# Notes on a minibinder for a HYD1 signature containing ADP-ribosyltransferase family protein

The target is a HYD1 signature containing ADP-ribosyltransferase family protein from Bacteria, with this sequence: MAGFEPSVSLGTAPKGTTLYHYTNQKGLNGILESKEIWPSLKANNPKDARFGDGHYLSDIKPGTKSPKELALSFVRVPNQHKFTHFVEIDVSGLEIHQGVNRKDVFIIFGNQNLDISNRIVSSGKVECG

The binder is a 63-residue minibinder, and its starting sequence is the first running best: SSEARFDAILAEQAVFLRRIRADGRVSAAERRQMRRFQRELGVSEMSLEDGFRLLDYLEAEAQ

Predicted starting complex, target first:
């Protein structure tokens, strides 16, 4: 039995659709340098790829939840060091899936890096308030 | 502050989860209380497995 949580296809994202990739400072630095995001892979850490191999994004806007709250939401432990930074990504034209029981989780399935060189809308540190 | 309130709810939930794990059973009333914690913490539904992982994390951090 595959242990993936259920998701539903939303089809191809319309023009102007943006979602947020949450990460730490090291991750943000790497993303901005390479202009790619790395997928979460079940083989590396099944807790990070609860819906399957792919790129995990959210519609939670930066500043509306603290790093502890983001971590509790995404990985179920309030580790304030995991989700301290964000990249806002234009996902138009990409095939987007959404968690059935996690409406704030969106997935672009795949096991390869995603080129975001022409998709970065904004980035920064998560500041609650 | 909101962070202080968030931490207090986590601490209350930890006491609650510790009791459930010791008992090995979950009543309907306890399931309702778990849903209240989730609403107060602003999270989507958490399984008991997620809750026990949360408890382990909190206890490790306290040492």
């Amino acid at each position: 039995m595959a242990g993936f949580e259920p998701s539903v296809s939303l089809g191809t994202a319309p023009k102007g659709t943006t979602l947020y990739h949450y990460t730490n400072q090291k991750g943000l630095n790497g993303i901005l340098e390479s202009k790619e995001i790395w997928p979460s892979l079940k083989a590396n850490n099944p807790k990070d790829a609860r819906f399957g191999d792919g790129h995990y994004l959210s519609d939670i806007k930066p500043g509306t939840k603290s790093p502890k709250e983001l971590a509790l939401s995404f990985v179920r432990v309030p580790n304030q060091h995991k989700f301290t930074h964000f990249v806002e990504i234009d996902v138009s034209g990409l095939e987007i899936h959404q968690g059935v029981n996690r409406k704030d989780v969106f997935i672009i399935f795949g096991n390869q890096n995603l080129d975001i060189s022409n998709r970065i809308v904004s980035s920064g540190k998560v500041e609650c308030g | 502050s909101s962070e202080a309130r968030f931490d207090a709810i986590l601490a209350e939930q930890a006491v609650f989860l510790r009791r459930i794990r010791a008992d090995g059973r979950v009543s309907a009333a306890e399931r309702r209380q778990m849903r209240r914690f989730q609403r107060e913490l602003g999270v989507s539904e958490m399984s008991l497995e997620d809750g026990f992982r949360l408890l382990d994390y909190l206890e490790a951090e306290a040492q």

Nothing here was measured in a laboratory: the structures are computed, and each effect is judged from a structure prediction model's own score for the interface.

1. The first design carries the mutation R53K, in the binder's helix 3. Predicted affinity is essentially unchanged, and the running best stays as it is. R53 sits close to the target's R50, a pairing of like charges. K53 keeps the positive charge, now near both K47 and R50 of the target, and gains packing against V77. The likely reason for the flat result is that one positive side chain replaces another beside a positive patch.

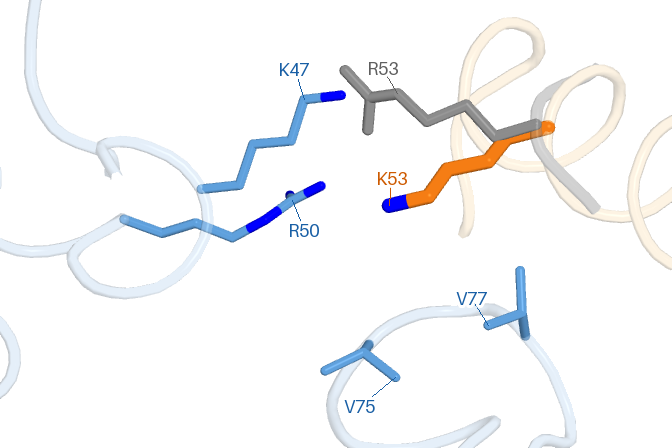
Close-up of R53K, with the old side chain in gray, the new one in orange and target residues K47, R50, V75 and V77 in blue. Each close-up shows one of several predicted models, with close polar atoms joined by dashes; only those that persist from model to model count as bonds in the text.

2. The second design joins two mutations, L41I/L54I. Together they are predicted to destabilize the complex severely, and neither is kept. In the running best, L41 in helix 2 packs against the target's L72, while L54 in helix 3 packs against L72 and P78. The model no longer places the variant with confidence, so there are no new contacts to read. Isoleucine matches leucine in size and polarity, so neither property explains the loss, and the pair cannot be separated.

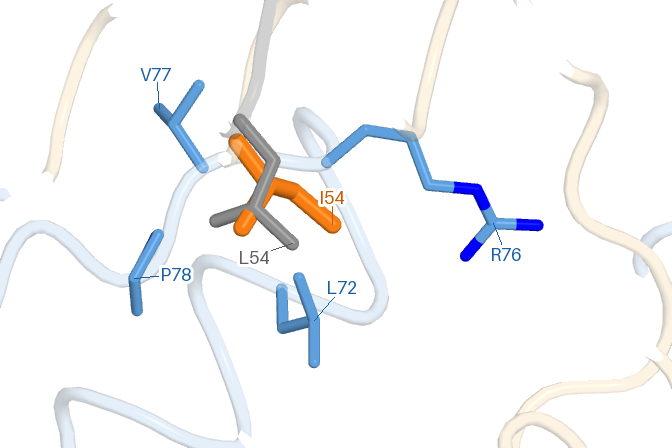
Close-up of L54I, with target residues L72, R76, V77 and P78.

3. This design changes one helix 3 residue, D50M. The mutation is predicted to be very harmful and is dropped. D50 forms salt bridges with the target's R50 and R76 and also packs against R76. With methionine the binder's placement becomes uncertain, leaving no replacement contacts to describe. A probable cause is the lost negative charge: methionine is neutral and cannot pair with the arginines.

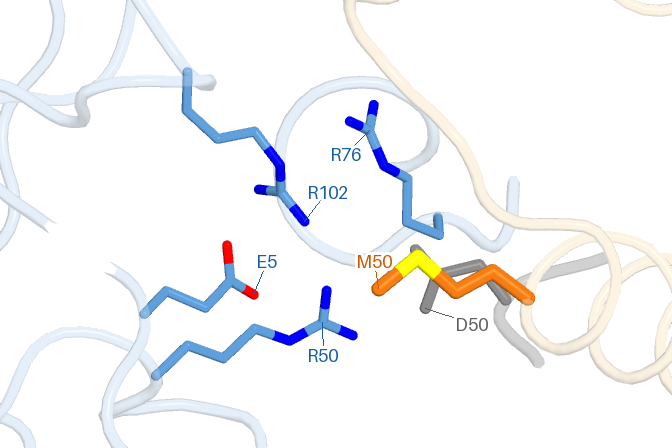
Close-up of D50M, with target residues E5, R50, R76 and R102.

4. The next design combines E45T, in the loop between helices 2 and 3, with Y57K in helix 3. Predicted binding is far weaker, and the running best stands. The backbone of E45 hydrogen-bonds to the target's R76, and Y57 packs on V77, P78 and N79. Neither new residue has a reliable modelled position. Replacing an aromatic ring with a charged chain probably suits V77 and P78 poorly, but the design does not show how much of the damage comes from either mutation.

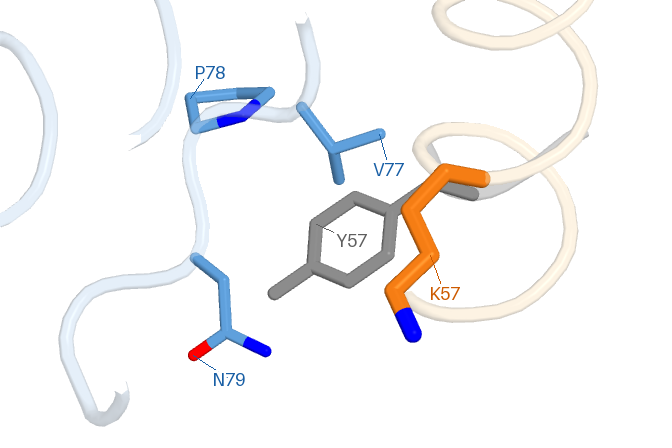
Close-up of Y57K, with target residues V77, P78 and N79.

5. Here the mutation is L10F, in helix 1. It is predicted to weaken binding drastically, so L10 remains. The leucine packs against P78 of the target. Phenylalanine is also nonpolar, yet the model cannot settle on a placement for the variant. Size may be the problem, since the aromatic ring is bulkier than the side chain it replaces.

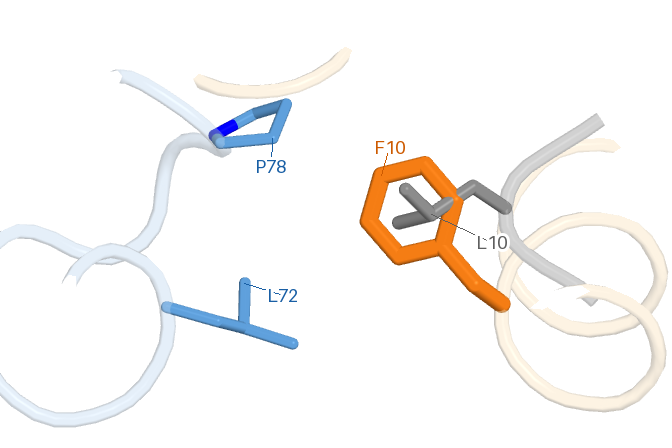
Close-up of L10F, with target residues L72 and P78.

6. This design pairs F6E in helix 1 with L58R in helix 3. The double change is predicted to destabilize the complex by a wide margin and is not carried forward. F6 lies across the target's K68, E69 and L72; L58 is at the edge of the interface, only just reaching P78. No dependable pose emerges for the variant. Both mutations put a charge where a nonpolar side chain was, which plausibly costs contact with L72 and P78, though their shares are unknown.

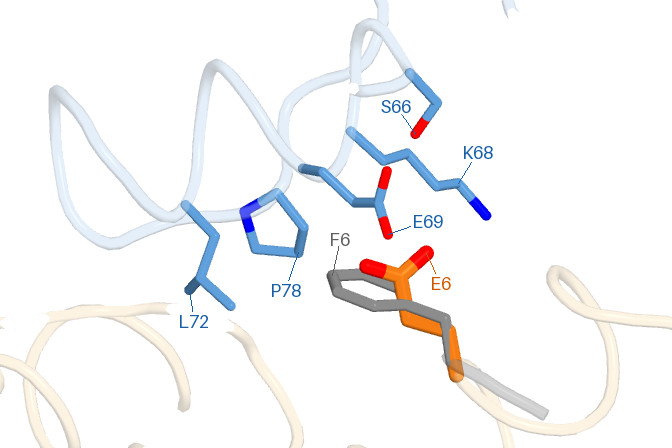
Close-up of F6E, laid onto the earlier design's pose, with target residues S66, K68, E69, L72 and P78.

7. Position 10 changes again, now as L10I/L58F. Predicted affinity decreases greatly, and the running best is retained. L10 packs on the target's P78, and L58 makes slight contact with the same proline. The variant's position is too uncertain to show what the new side chains do. Both replacements are nonpolar, so lost polarity matching is not the answer, and the contacts offer no other.

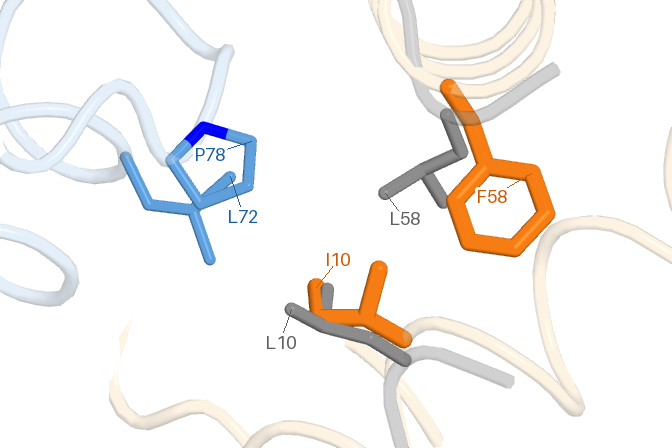
Close-up of L10I and L58F, with target residues L72 and P78.

8. Two acidic residues become their neutral amide counterparts in D7Q/D50N. The combination is predicted to be severely harmful, and both aspartates stay. D7, in helix 1, forms a salt bridge with the target's K68; D50, in helix 3, forms them with R50 and R76. The new pose is not trustworthy enough to list contacts. Both mutations remove negative charge facing positive target residues, which is the likely source of the loss, without showing which matters more.

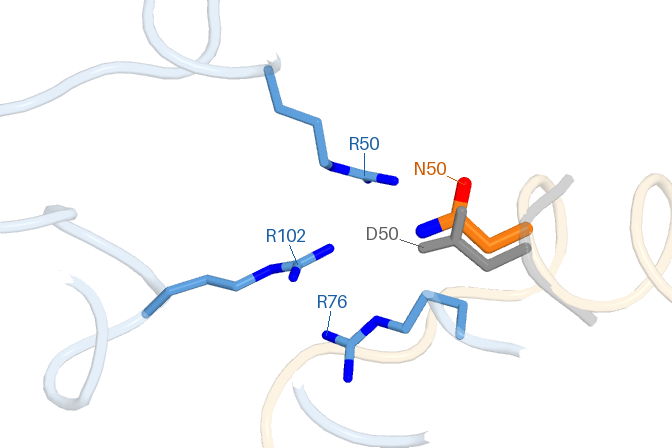
Close-up of D50N, laid onto the earlier design's pose, with target residues R50, R76 and R102.

9. Next comes F16L/R53D, with one mutation in helix 1 and one in helix 3. Predicted binding is stronger, and this design becomes the running best. Residue 16 has no steady target contact before or after. At position 53, an arginine near the target's R50 gives way to an aspartate that forms a salt bridge with K47. Elsewhere, the binder's S44 gains a hydrogen bond to the backbone of N101. Swapping a like charge for an opposite one probably helps, but F16L may contribute too.

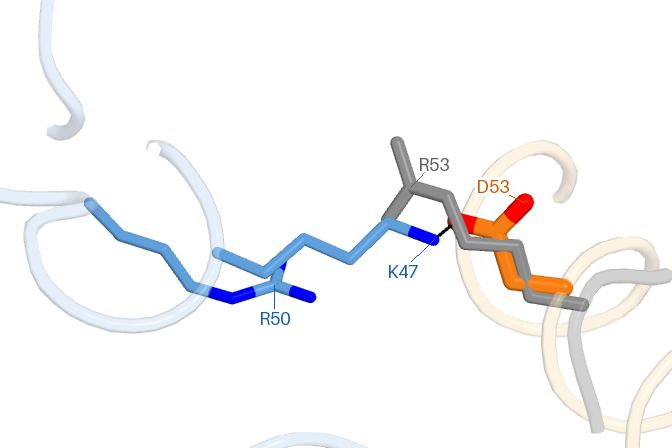
Close-up of R53D, with target residues K47 and R50.

10. The single mutation Q13F is in helix 1. It is predicted to strengthen binding, and it is carried forward. Neither glutamine nor phenylalanine holds a steady contact with the target here. The one listed gain is elsewhere: the binder's D50 adds a salt bridge with R102. An indirect effect is possible, but the contacts do not show how position 13 would cause it.

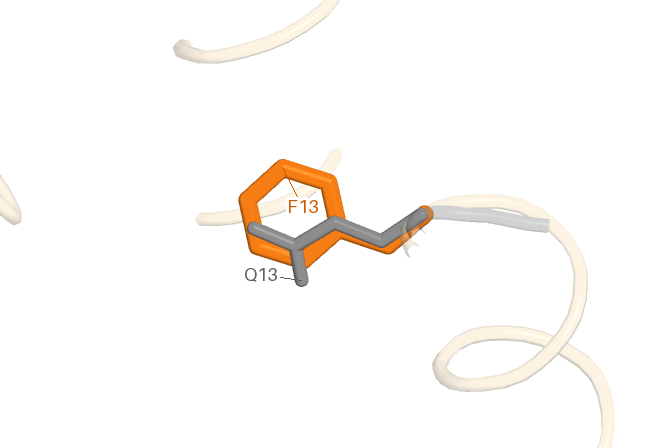
Close-up of Q13F, where no target residue is close enough to be drawn.

11. Two helix 2 positions change in Q38N/E40R. The pair is predicted to stabilize the complex, and it joins the running best. Neither residue steadily touches the target, before or after, and no contact elsewhere is reported as gained or lost. The contacts therefore leave this improvement unexplained, and the two mutations cannot be ranked against each other.

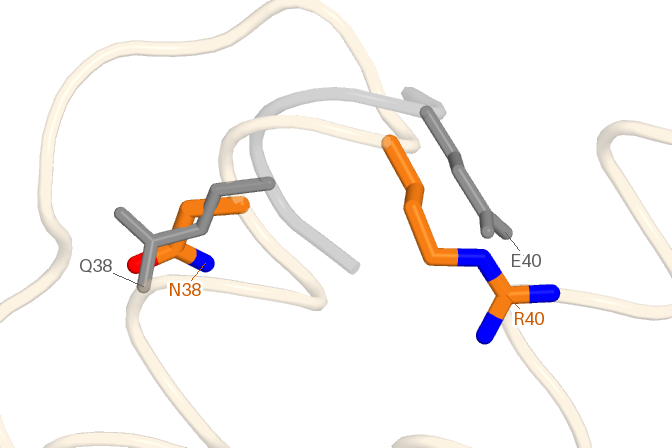
Close-up of Q38N and E40R, where no target residue is close enough to be drawn.

12. This design combines L10I in helix 1 with M46W in the loop before helix 3. Predicted affinity falls sharply, and the running best is unchanged. I10 packs on the target's L72 instead of P78. W46 keeps the packing on R76 that M46 had and adds L72. Meanwhile L54 loses its contact with L72, and D50 comes close to E5, a like charge. The larger tryptophan may be displacing its neighbours, though L10I could share the blame.

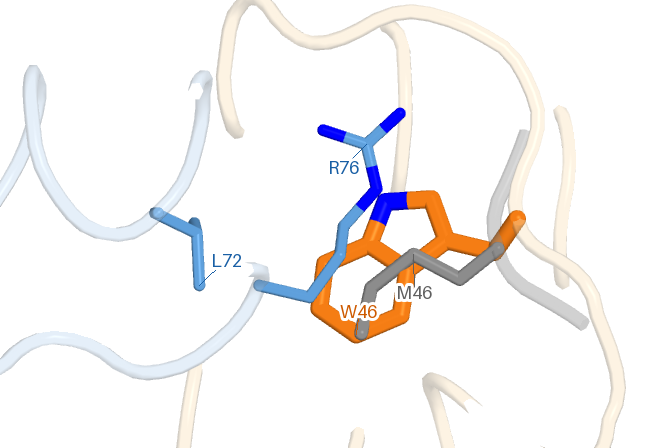
Close-up of M46W, with target residues L72 and R76.

13. The mutations here are E3K in helix 1 and D50A in helix 3. Together they are predicted to be extremely harmful, and neither is adopted. E3 has a salt bridge with the target's K68, whereas K3 has no steady contact. D50 in the running best bridges R50, R76 and R102; A50 retains only packing on R76. The loss of negative charge at both sites is the probable reason, with the individual contributions unresolved.

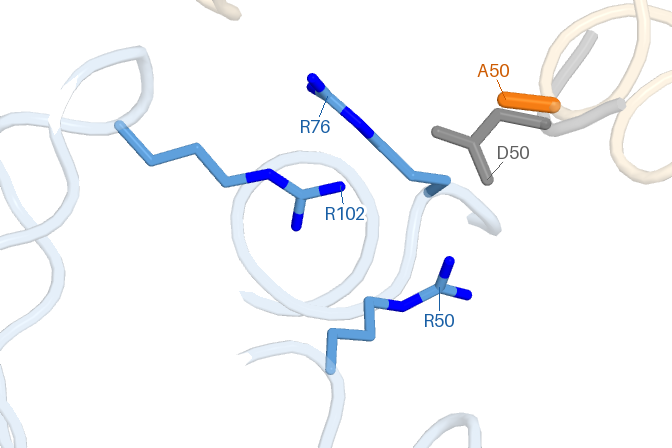
Close-up of D50A, with target residues R50, R76 and R102.

14. Two neighbouring loop residues change in S44D/E45V. Predicted binding is weaker, and the running best holds. S44 loses its hydrogen bond to the target's R76; D44 instead packs on N101 and R102 and hydrogen-bonds to the backbone of K103, but lies near D104. V45 keeps the backbone hydrogen bond to R76 and adds packing on N101. Elsewhere, D50 nears E5 and V43 loses S73. New contacts do not make up the difference, perhaps because two acidic residues now sit near acidic target residues.

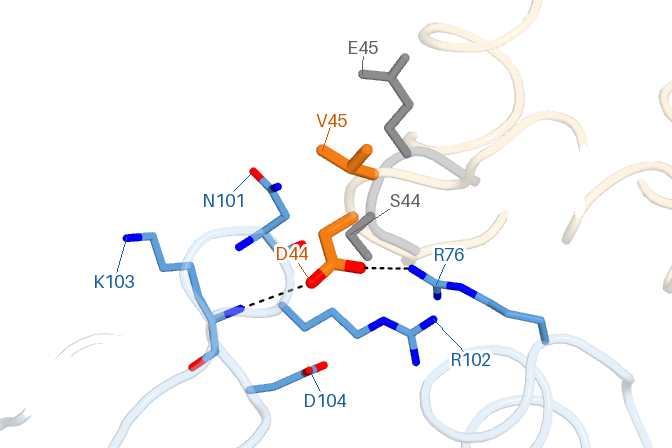
Close-up of S44D and E45V, with target residues R76, N101, R102, K103 and D104.

15. Position 50 is tested alone once more, with D50G. The mutation is predicted to destabilize the complex strongly, so the aspartate remains. Its salt bridges with the target's R50, R76 and R102 disappear, and glycine makes only marginal contact with R76. With no side chain to carry a charge, glycine leaves the three arginines without their partner, which likely accounts for the drop.

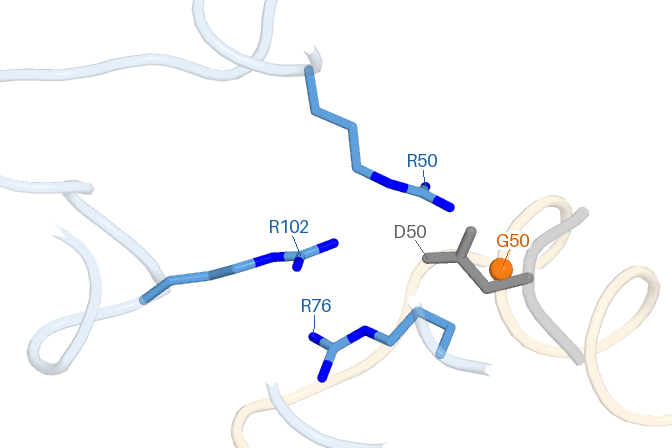
Close-up of D50G, with target residues R50, R76 and R102.

16. The last design carries E45W/M46I, both in the loop before helix 3. It is predicted to be much the weaker binder, and the running best is not replaced. W45 keeps the backbone hydrogen bond to the target's R76 and adds packing on N101, while I46 still packs on R76. The losses are elsewhere: S44 gives up its hydrogen bond to R76, and D50 gives up its salt bridge there and approaches E5. The bulk of tryptophan may disturb this loop, but M46I is not excluded.

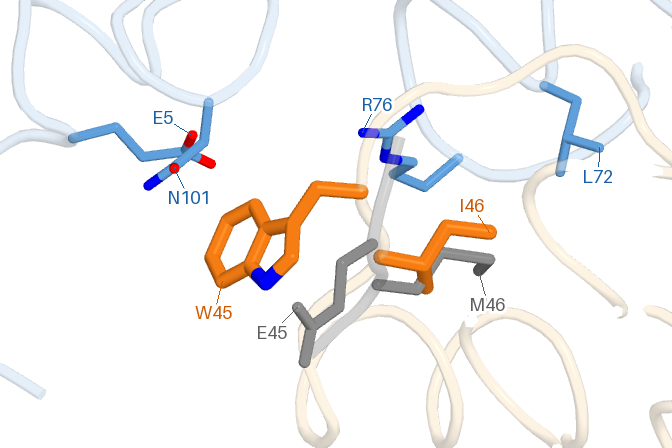
Close-up of E45W and M46I, with target residues E5, L72, R76 and N101.

The overall best is the design reached with Q38N/E40R, which also carries F16L, R53D and Q13F. Its predicted binding is far stronger than that of the starting design, and its sequence is: SSEARFDAILAEFAVLLRRIRADGRVSAAERRQMRRFNRRLGVSEMSLEDGFDLLDYLEAEAQ

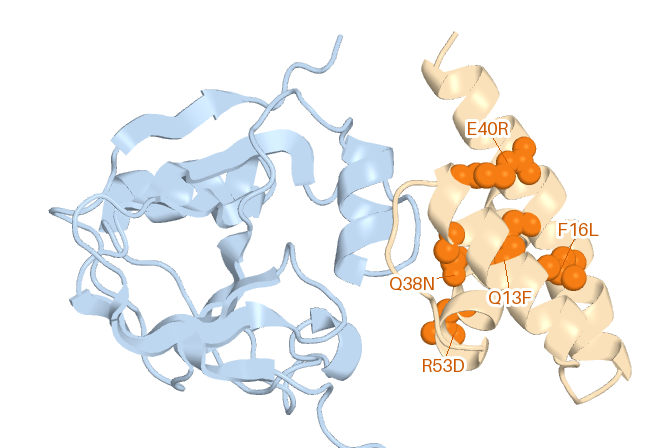
The whole final complex, with the target in pale blue, the binder in pale orange and the side chains that differ from the start as orange spheres.

What this target wants, according to the predictions, is negative charge against its positive patches and nonpolar side chains against L72, V77 and P78. The clearest position is 50: aspartate faces R50, R76 and R102, and methionine and glycine each fail there alone. Asparagine and alanine fail too, though in company with other mutations. E3 and D7 both pair with K68, and the predictions favor keeping them acidic, with less certainty because neither was changed alone.

At position 53, lysine is no better than arginine, while aspartate appears in an improved design. Its salt bridge with K47 is not among the final contacts, however, and F16L came with it, so the preference for an acid is tentative.

For the nonpolar surface, the predictions favor leucine at 10, where phenylalanine fails alone and isoleucine fails in two combinations. They also favor phenylalanine at 6, leucine at 41 and 54, and tyrosine at 57, all judged only from paired mutations. Charge at 6 or 57 is best avoided.

In the loop, S44, E45 and M46 all meet R76. Keeping them is the safer choice: bulky or acidic replacements there accompany weaker predictions, even when E45's backbone hydrogen bond survives. Finally, Q13F and Q38N/E40R are predicted to help without steady target contacts, so positions away from the interface deserve attention even when the reason remains unclear.